# Reading the interface of a minibinder for methylmalonyl-CoA epimerase

The target is a methylmalonyl-CoA epimerase from the Bacteroidota/Chlorobiota group, or possibly one domain of it: MIRLEHIGIAVRDARAVATLYEQLLGHGPYKAETVEREGVRTHFIQAGTAKLELLEALGPDSPVAKYLERRGEGLHHLAFEVDDIHAEMQRLRDLGFTPLSDEPRPGADGKLIFFLHPKQTHGVLVEFCQSVDAGS

The starting design is a 79-residue, three-helix minibinder: NEYWELLASAARQPKLLFAGGDTTKKEFEEFKRKALEYADEKEAEAKREGNKDLLEAVKDYRKMIDEYERAYKKFNGDR

Binder helix 1 reaches across the target's strands, between E38 and P106. The following loop meets the target helix bearing Y67, R70 and R71, helix 2 touches target R37 and R70, and helix 3 follows the target from T98 to R105.

All structures and outcomes here are computed, not measured. Each mutant is built on and compared with the reference, the best design so far.

## A8K and E67Q

Q: Binder A8 rests on target G107. In helix 3, E67 touches target S101 and D102 and forms a salt bridge with R105. Where does the A8K/E67Q mutant stand?

A: Far behind the reference, in the prediction. K8 still meets G107, and Q67 hydrogen-bonds to D102 but loses the salt bridge. That charge pair may matter more than relieving repulsion between two acids.

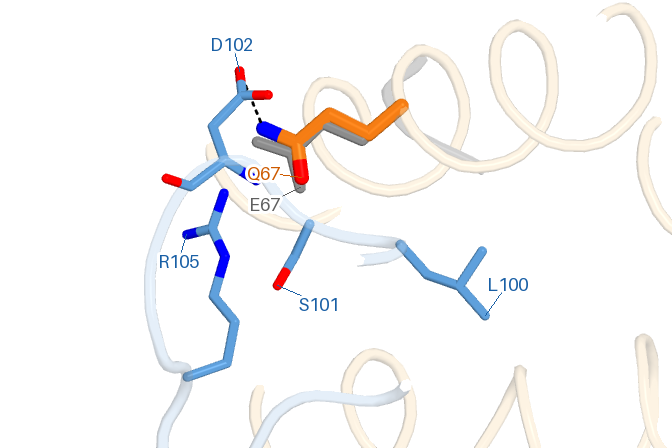
E67Q near target S101, D102 and R105, with the old side chain gray, the new one orange and target residues blue. The close-ups each come from a single predicted structure, whose polar contacts are dashed; the description keeps to bonds found in a majority of the models.

## T23S and E67K

Q: Binder T23, in the loop, grazes target R70, while E67 pairs with target R105. Do T23S and E67K reduce predicted binding?

A: Yes, greatly, and the mutant has no reliable placement. A lysine facing R105 plausibly turns attraction into repulsion.

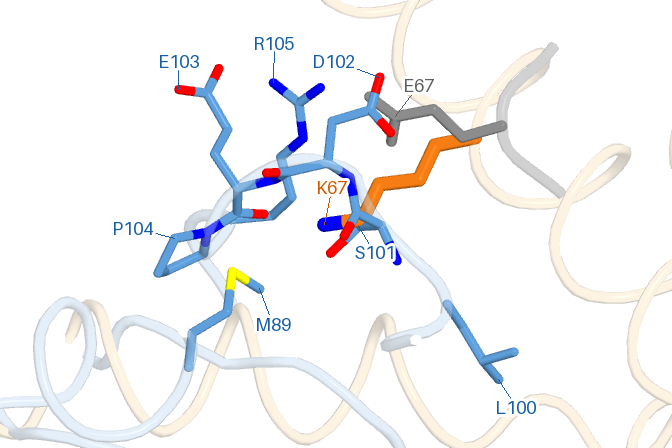
E67K overlaid on the reference pose, near target D102 and R105.

## A19L and K63A

Q: Binder A19 nestles against target Y67, H76 and L125; K63 brushes target R105. With A19L and K63A, does the binder hold on differently?

A: Yes, it is predicted to lose much of its hold. L19 keeps Y67 and H76 but leaves L125, and A63 still brushes R105. The niche may be too shallow for leucine.

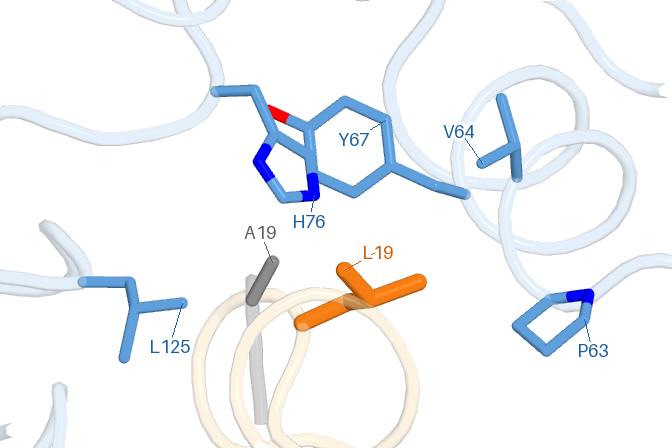
A19L among target Y67, H76 and L125.

## R12K and L16G

Q: In helix 1, R12 forms a salt bridge with target E38, and L16 leans on target E38 and P63. Would you keep R12K with L16G?

A: Drop them; predicted binding suffers badly, with no trustworthy pose. Lysine preserves the charge, but glycine removes a packing side chain and may loosen the helix.

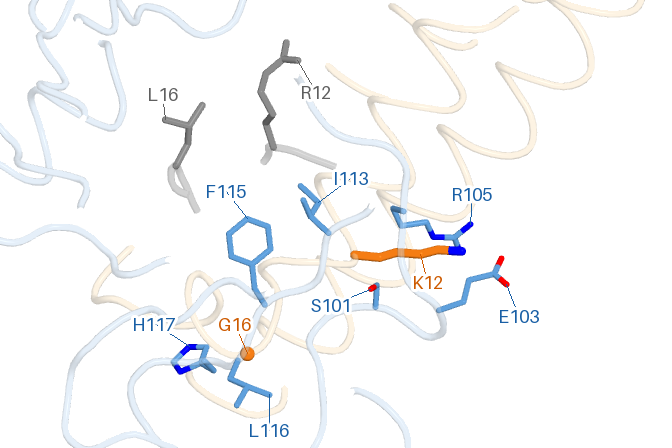
R12K and L16G overlaid on the reference pose, with target R105, I113 and F115.

## R12Y and G20D

Q: Binder R12 pairs with target E38, and G20 makes a backbone hydrogen bond to target R71. Is the R12Y/G20D mutant a weaker or stronger partner?

A: Stronger, the model suggests, and it becomes the reference. Y12 lies on target V35, V40 and T42 and hydrogen-bonds to E33 and T42. D20 keeps the backbone bond, packs against target Y67 and R71, and pairs with target R70. A ring on nonpolar strand residues and an acid beside arginines could both contribute.

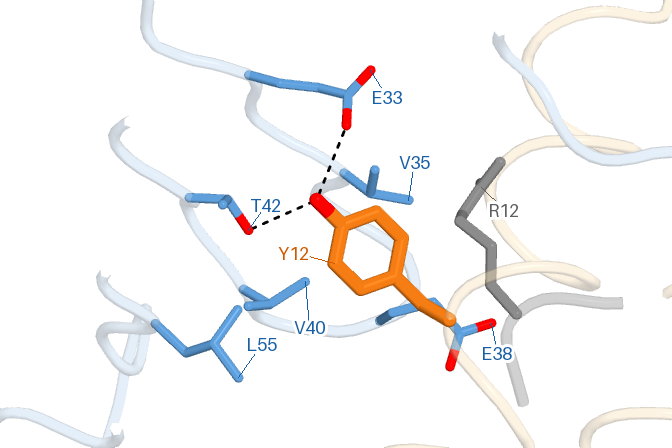
R12Y against target E33, V35, V40 and T42.

## L7E and E67R

Q: Binder L7 now only skims target P106 to A108, and E67 still pairs with target R105. Do L7E and E67R improve affinity?

A: No, predicted affinity drops steeply, and the pose is uncertain. R67 would likely repel R105, while E7 would put charge beside a largely nonpolar patch.

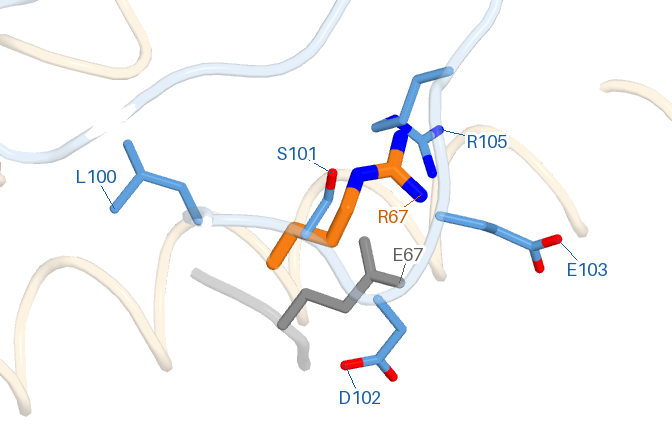
E67R overlaid on the reference pose, near target D102 and R105.

## L7A and Y68I

Q: Binder L7 skims target P106 to A108, and Y68 in helix 3 covers target L100. Where do L7A and Y68I leave the design?

A: Behind the reference, as modelled. A7 only grazes P106, and I68 makes no lasting contact. Both shorter side chains probably leave nonpolar surface uncovered.

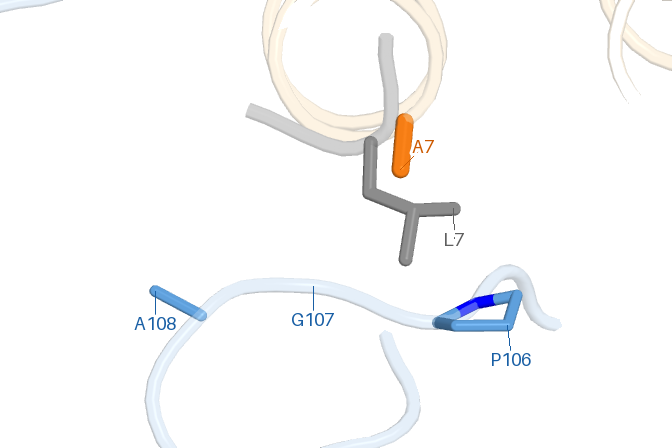
L7A beside target P106, G107 and A108.

## Q13H and N76L

Q: Binder Q13 touches and hydrogen-bonds to target E38; N76 hydrogen-bonds to target H117. Do Q13H and N76L reduce binding?

A: Yes, by a wide predicted margin. H13 keeps both interactions, whereas L76 merely touches H117. The missing hydrogen bond may contribute, but the contacts hardly explain so large a loss.

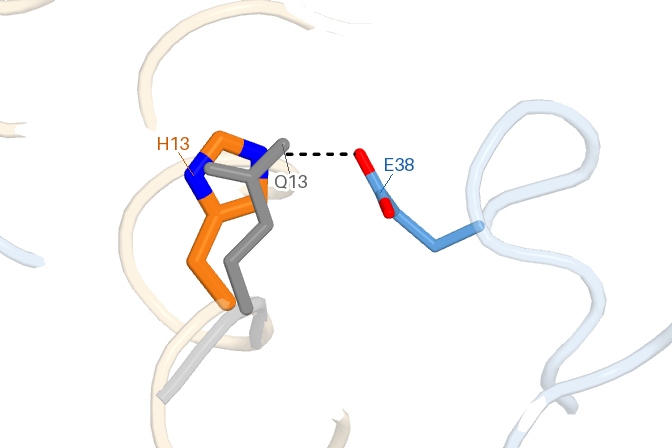
Q13H beside target E38.

## Y12R and M64F

Q: Binder Y12 covers target V35 and V40 and bonds to E33 and T42; M64 lies against target R105. Do Y12R and M64F change the hold?

A: Yes, the modelled hold is much weaker. R12 recovers its salt bridge with target E38 but leaves the strand patch, while F64 stays on R105. This suggests that covering the patch is worth more than the charge pair, though M64F may share the blame.

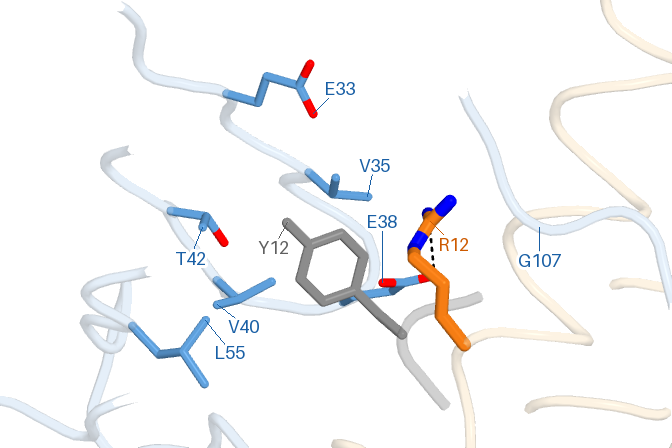
Y12R with target E33, V35, E38, V40 and T42.

## L16F and K63M

Q: Binder L16 touches target E38 and P63, and K63 now pairs with target E103. Would you keep L16F with K63M?

A: Drop them; computed binding falls sharply. F16 retains only P63, M63 loses the salt bridge, and binder Y12 loses its bond to target E33. The bulkier ring may unsettle helix 1.

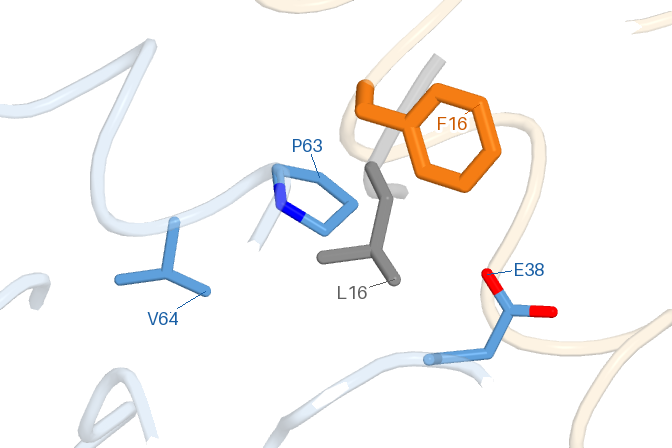
L16F near target E38, P63 and V64.

## A11L and D20L

Q: Binder A11 lightly touches target G107, A108, I113 and F115; D20 pairs with target R70. Do A11L and D20L make a weaker or stronger partner?

A: Far weaker, by prediction. L11 packs against G107 and I113. L20 lies along target K66, Y67 and R70 and keeps the backbone bond to R71, but the salt bridge is gone. Added packing seemingly cannot replace an acid on this basic helix.

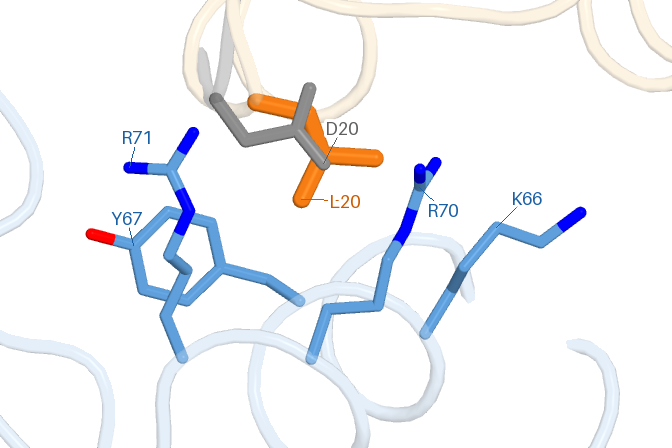
D20L against target K66, Y67, R70 and R71.

## L7V and A11Q

Q: Binder L7 and A11 sit a helical turn apart, both just reaching target G107 and A108. Do L7V and A11Q improve affinity?

A: Yes, predicted affinity improves, and this mutant becomes the reference. V7 settles onto target P106 and G107, while Q11 touches A108 and hydrogen-bonds to its backbone. Binder Y12 also gains packing with target E33 and E38. A compact hydrophobe and a longer polar side chain may together seat helix 1 better.

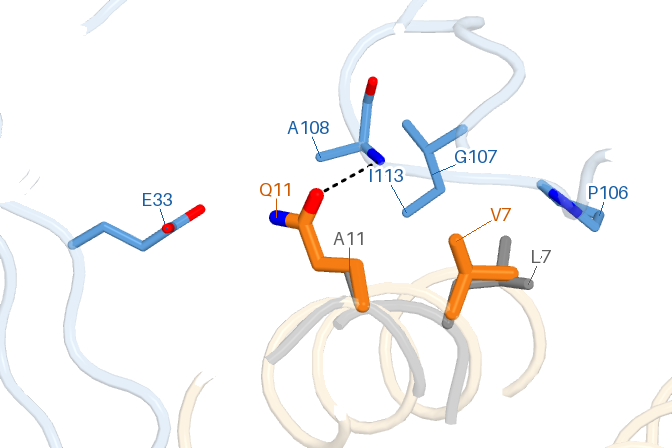
L7V and A11Q beside target P106, G107 and A108.

## T23S and D60V

Q: Binder T23 has no lasting target contact. In helix 3, D60 holds target R105 through a salt bridge and a backbone hydrogen bond. Where does the T23S/D60V mutant stand?

A: Well behind the reference, with a large predicted loss. S23 stays clear of the target, and V60 only grazes R105. Removing this arginine's acidic partner is the likelier cause.

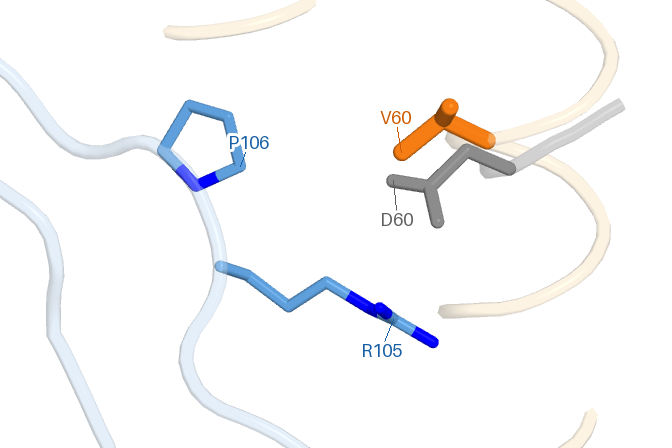
D60V near target R105 and P106.

## Q13S and A71V

Q: Binder Q13 bonds to target E38, and A71 sits against target L100. Do Q13S and A71V reduce binding?

A: Yes, the computed reduction is large. S13 loses steady contact, while V71 remains on L100. Serine seems too short to reach E38, and branched valine may crowd helix 3.

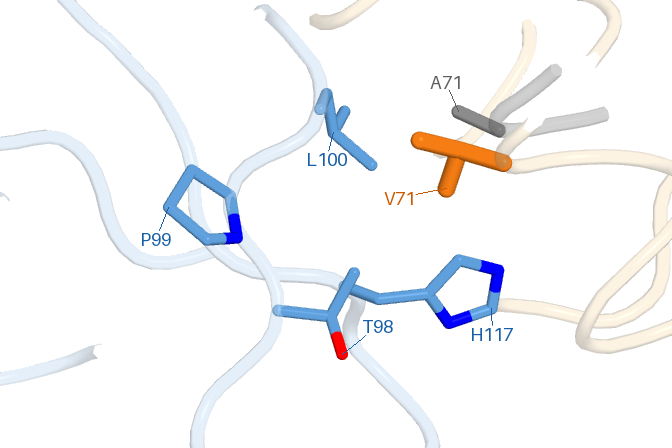
A71V beside target T98, L100 and H117.

## Y68F and A71V

Q: Binder Y68 and A71 both rest on target L100. Does the binder hold on differently with Y68F and A71V?

A: Yes, it is expected to hold far less well. Both keep L100, and V71 adds target H117, but binder Y12 and Q13 lose packing against target E38. Both mutants with V71 fare poorly, hinting that extra bulk shifts the binder, though neither isolates it.

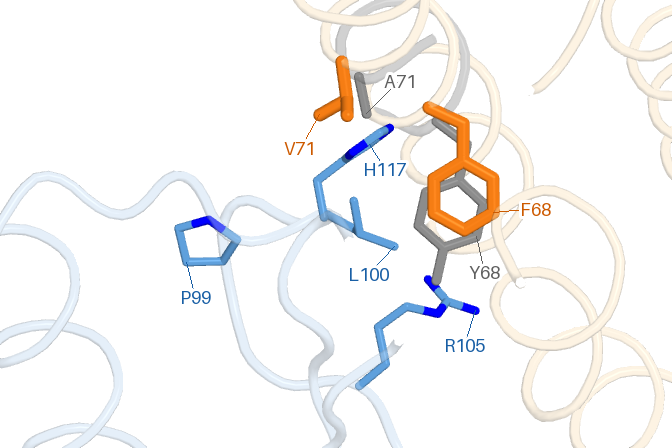
Y68F and A71V around target L100 and H117.

## K15M and A19T

Q: Binder K15 lies against target H77, F115 and L125 and pairs with E127. A19 touches target Y67, H76 and L125. Would you keep K15M with A19T?

A: Drop them; modelled binding suffers heavily. M15 moves to target L55 and H76 without the salt bridge, and T19 loses H76. The pocket probably wants a positive charge, and threonine may be oversized for the neighbouring niche.

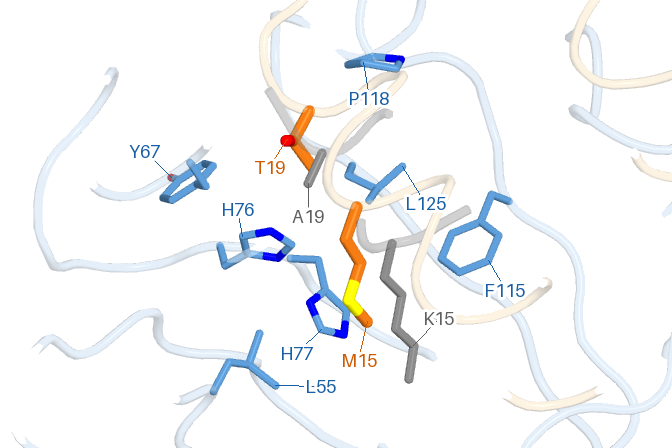
K15M and A19T among target L55, Y67, H76, H77, F115 and L125.

## Q11E and F75G

Q: Binder Q11 bonds to the backbone of target A108. F75 packs against target H117 and Q120 and makes a backbone bond to K119. Is the Q11E/F75G mutant weaker or stronger?

A: Much weaker, it appears from the prediction, which finds no dependable pose. Glycine removes a ring that may anchor the end of helix 3, and glutamate lacks glutamine's hydrogen-bond donor.

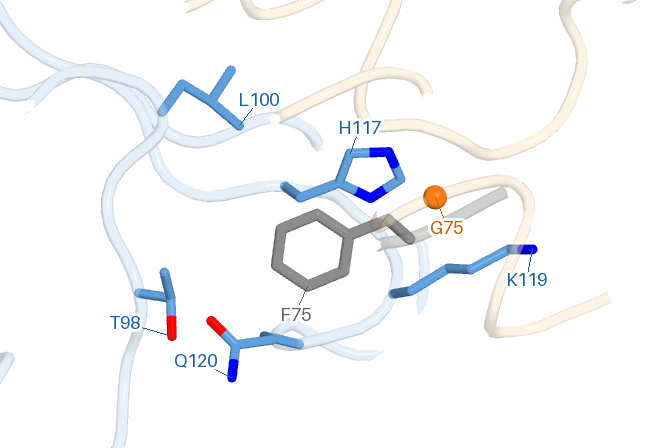
F75G overlaid on the reference pose, near target H117, K119 and Q120.

## F18H and R70K

Q: Binder F18 covers target L100 and H117, and the binder's R70 pairs with target D102. Do F18H and R70K improve affinity?

A: No, predicted affinity falls far, and the placement is unreliable. Histidine may be too polar here, and the shorter lysine may reach D102 less well.

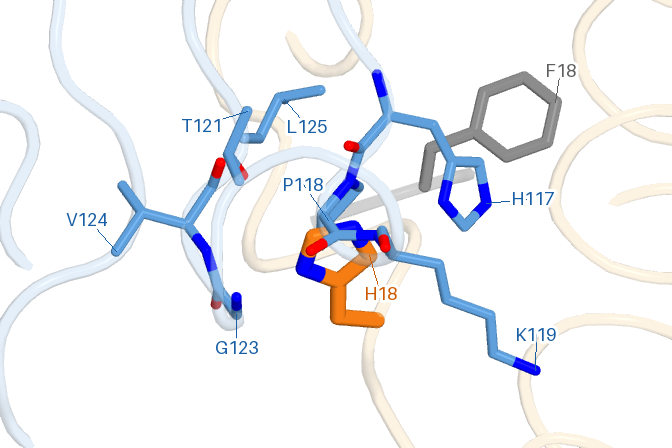
F18H overlaid on the reference pose, near target H117, P118 and L125.

## Q11F and Y68M

Q: Binder Q11 bonds to the backbone of target A108, and Y68 covers target L100. Where does the Q11F/Y68M mutant stand?

A: Behind the reference, as computed. F11 touches target G107 and A108 without the hydrogen bond, M68 stays on L100, and binder K15 loses its salt bridge with target E127. Nonpolar contact probably fails to repay these polar losses.

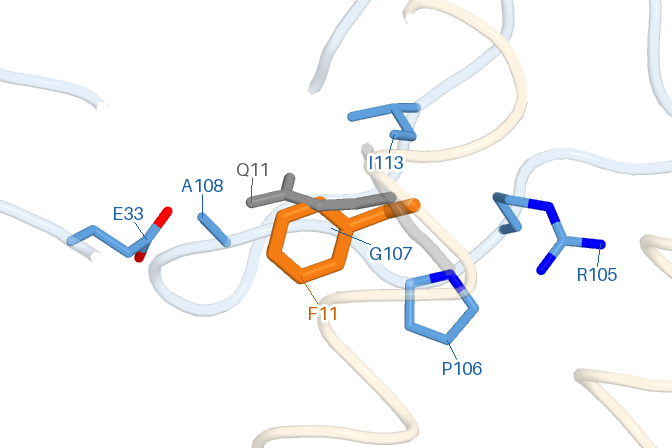
Q11F near target P106, G107 and A108.

## What this target wants

The best design carries L7V, A11Q, R12Y and G20D. It has a confidently modelled interface and is predicted to bind far better than the start: NEYWELVASAQYQPKLLFADGDTTKKEFEEFKRKALEYADEKEAEAKREGNKDLLEAVKDYRKMIDEYERAYKKFNGDR

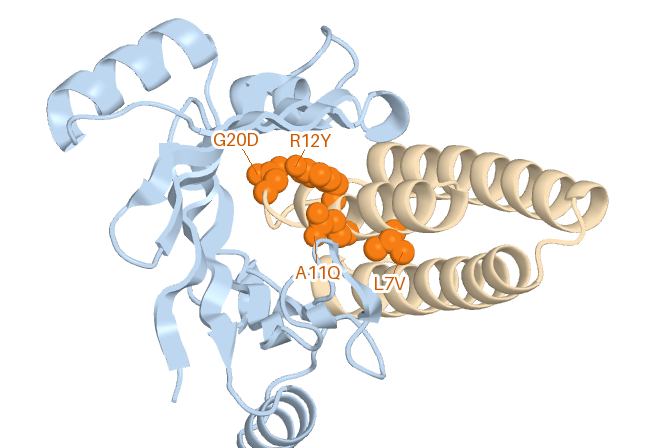
The final complex, with the target pale blue, the binder pale orange and side chains that differ from the start as orange spheres.

Mutations come in pairs throughout, so preferences at single positions are inferences.

Along helix 1, the predictions favor a compact hydrophobe at binder position 7 against target P106, a hydrogen-bond donor at 11 for the backbone of target A108, and tyrosine at 12 over target V35 and V40. They also favor keeping binder Q13 and L16 beside target E38, and K15 reaching target E127.

Elsewhere, they favor matched charges: acids at binder 20 for the target's R70 and R71, acids at 60 and 67 for target R105, and arginine at 70 for target D102. Around target L100 and H117, they favor the binder's aromatic F18, Y68 and F75, with alanine where space seems tight at 19 and 71.

The predictions argue against positive charge facing target R105, glycine in place of packing side chains, extra bulk in those tight spots, and giving up a salt bridge or hydrogen bond for nonpolar contact alone.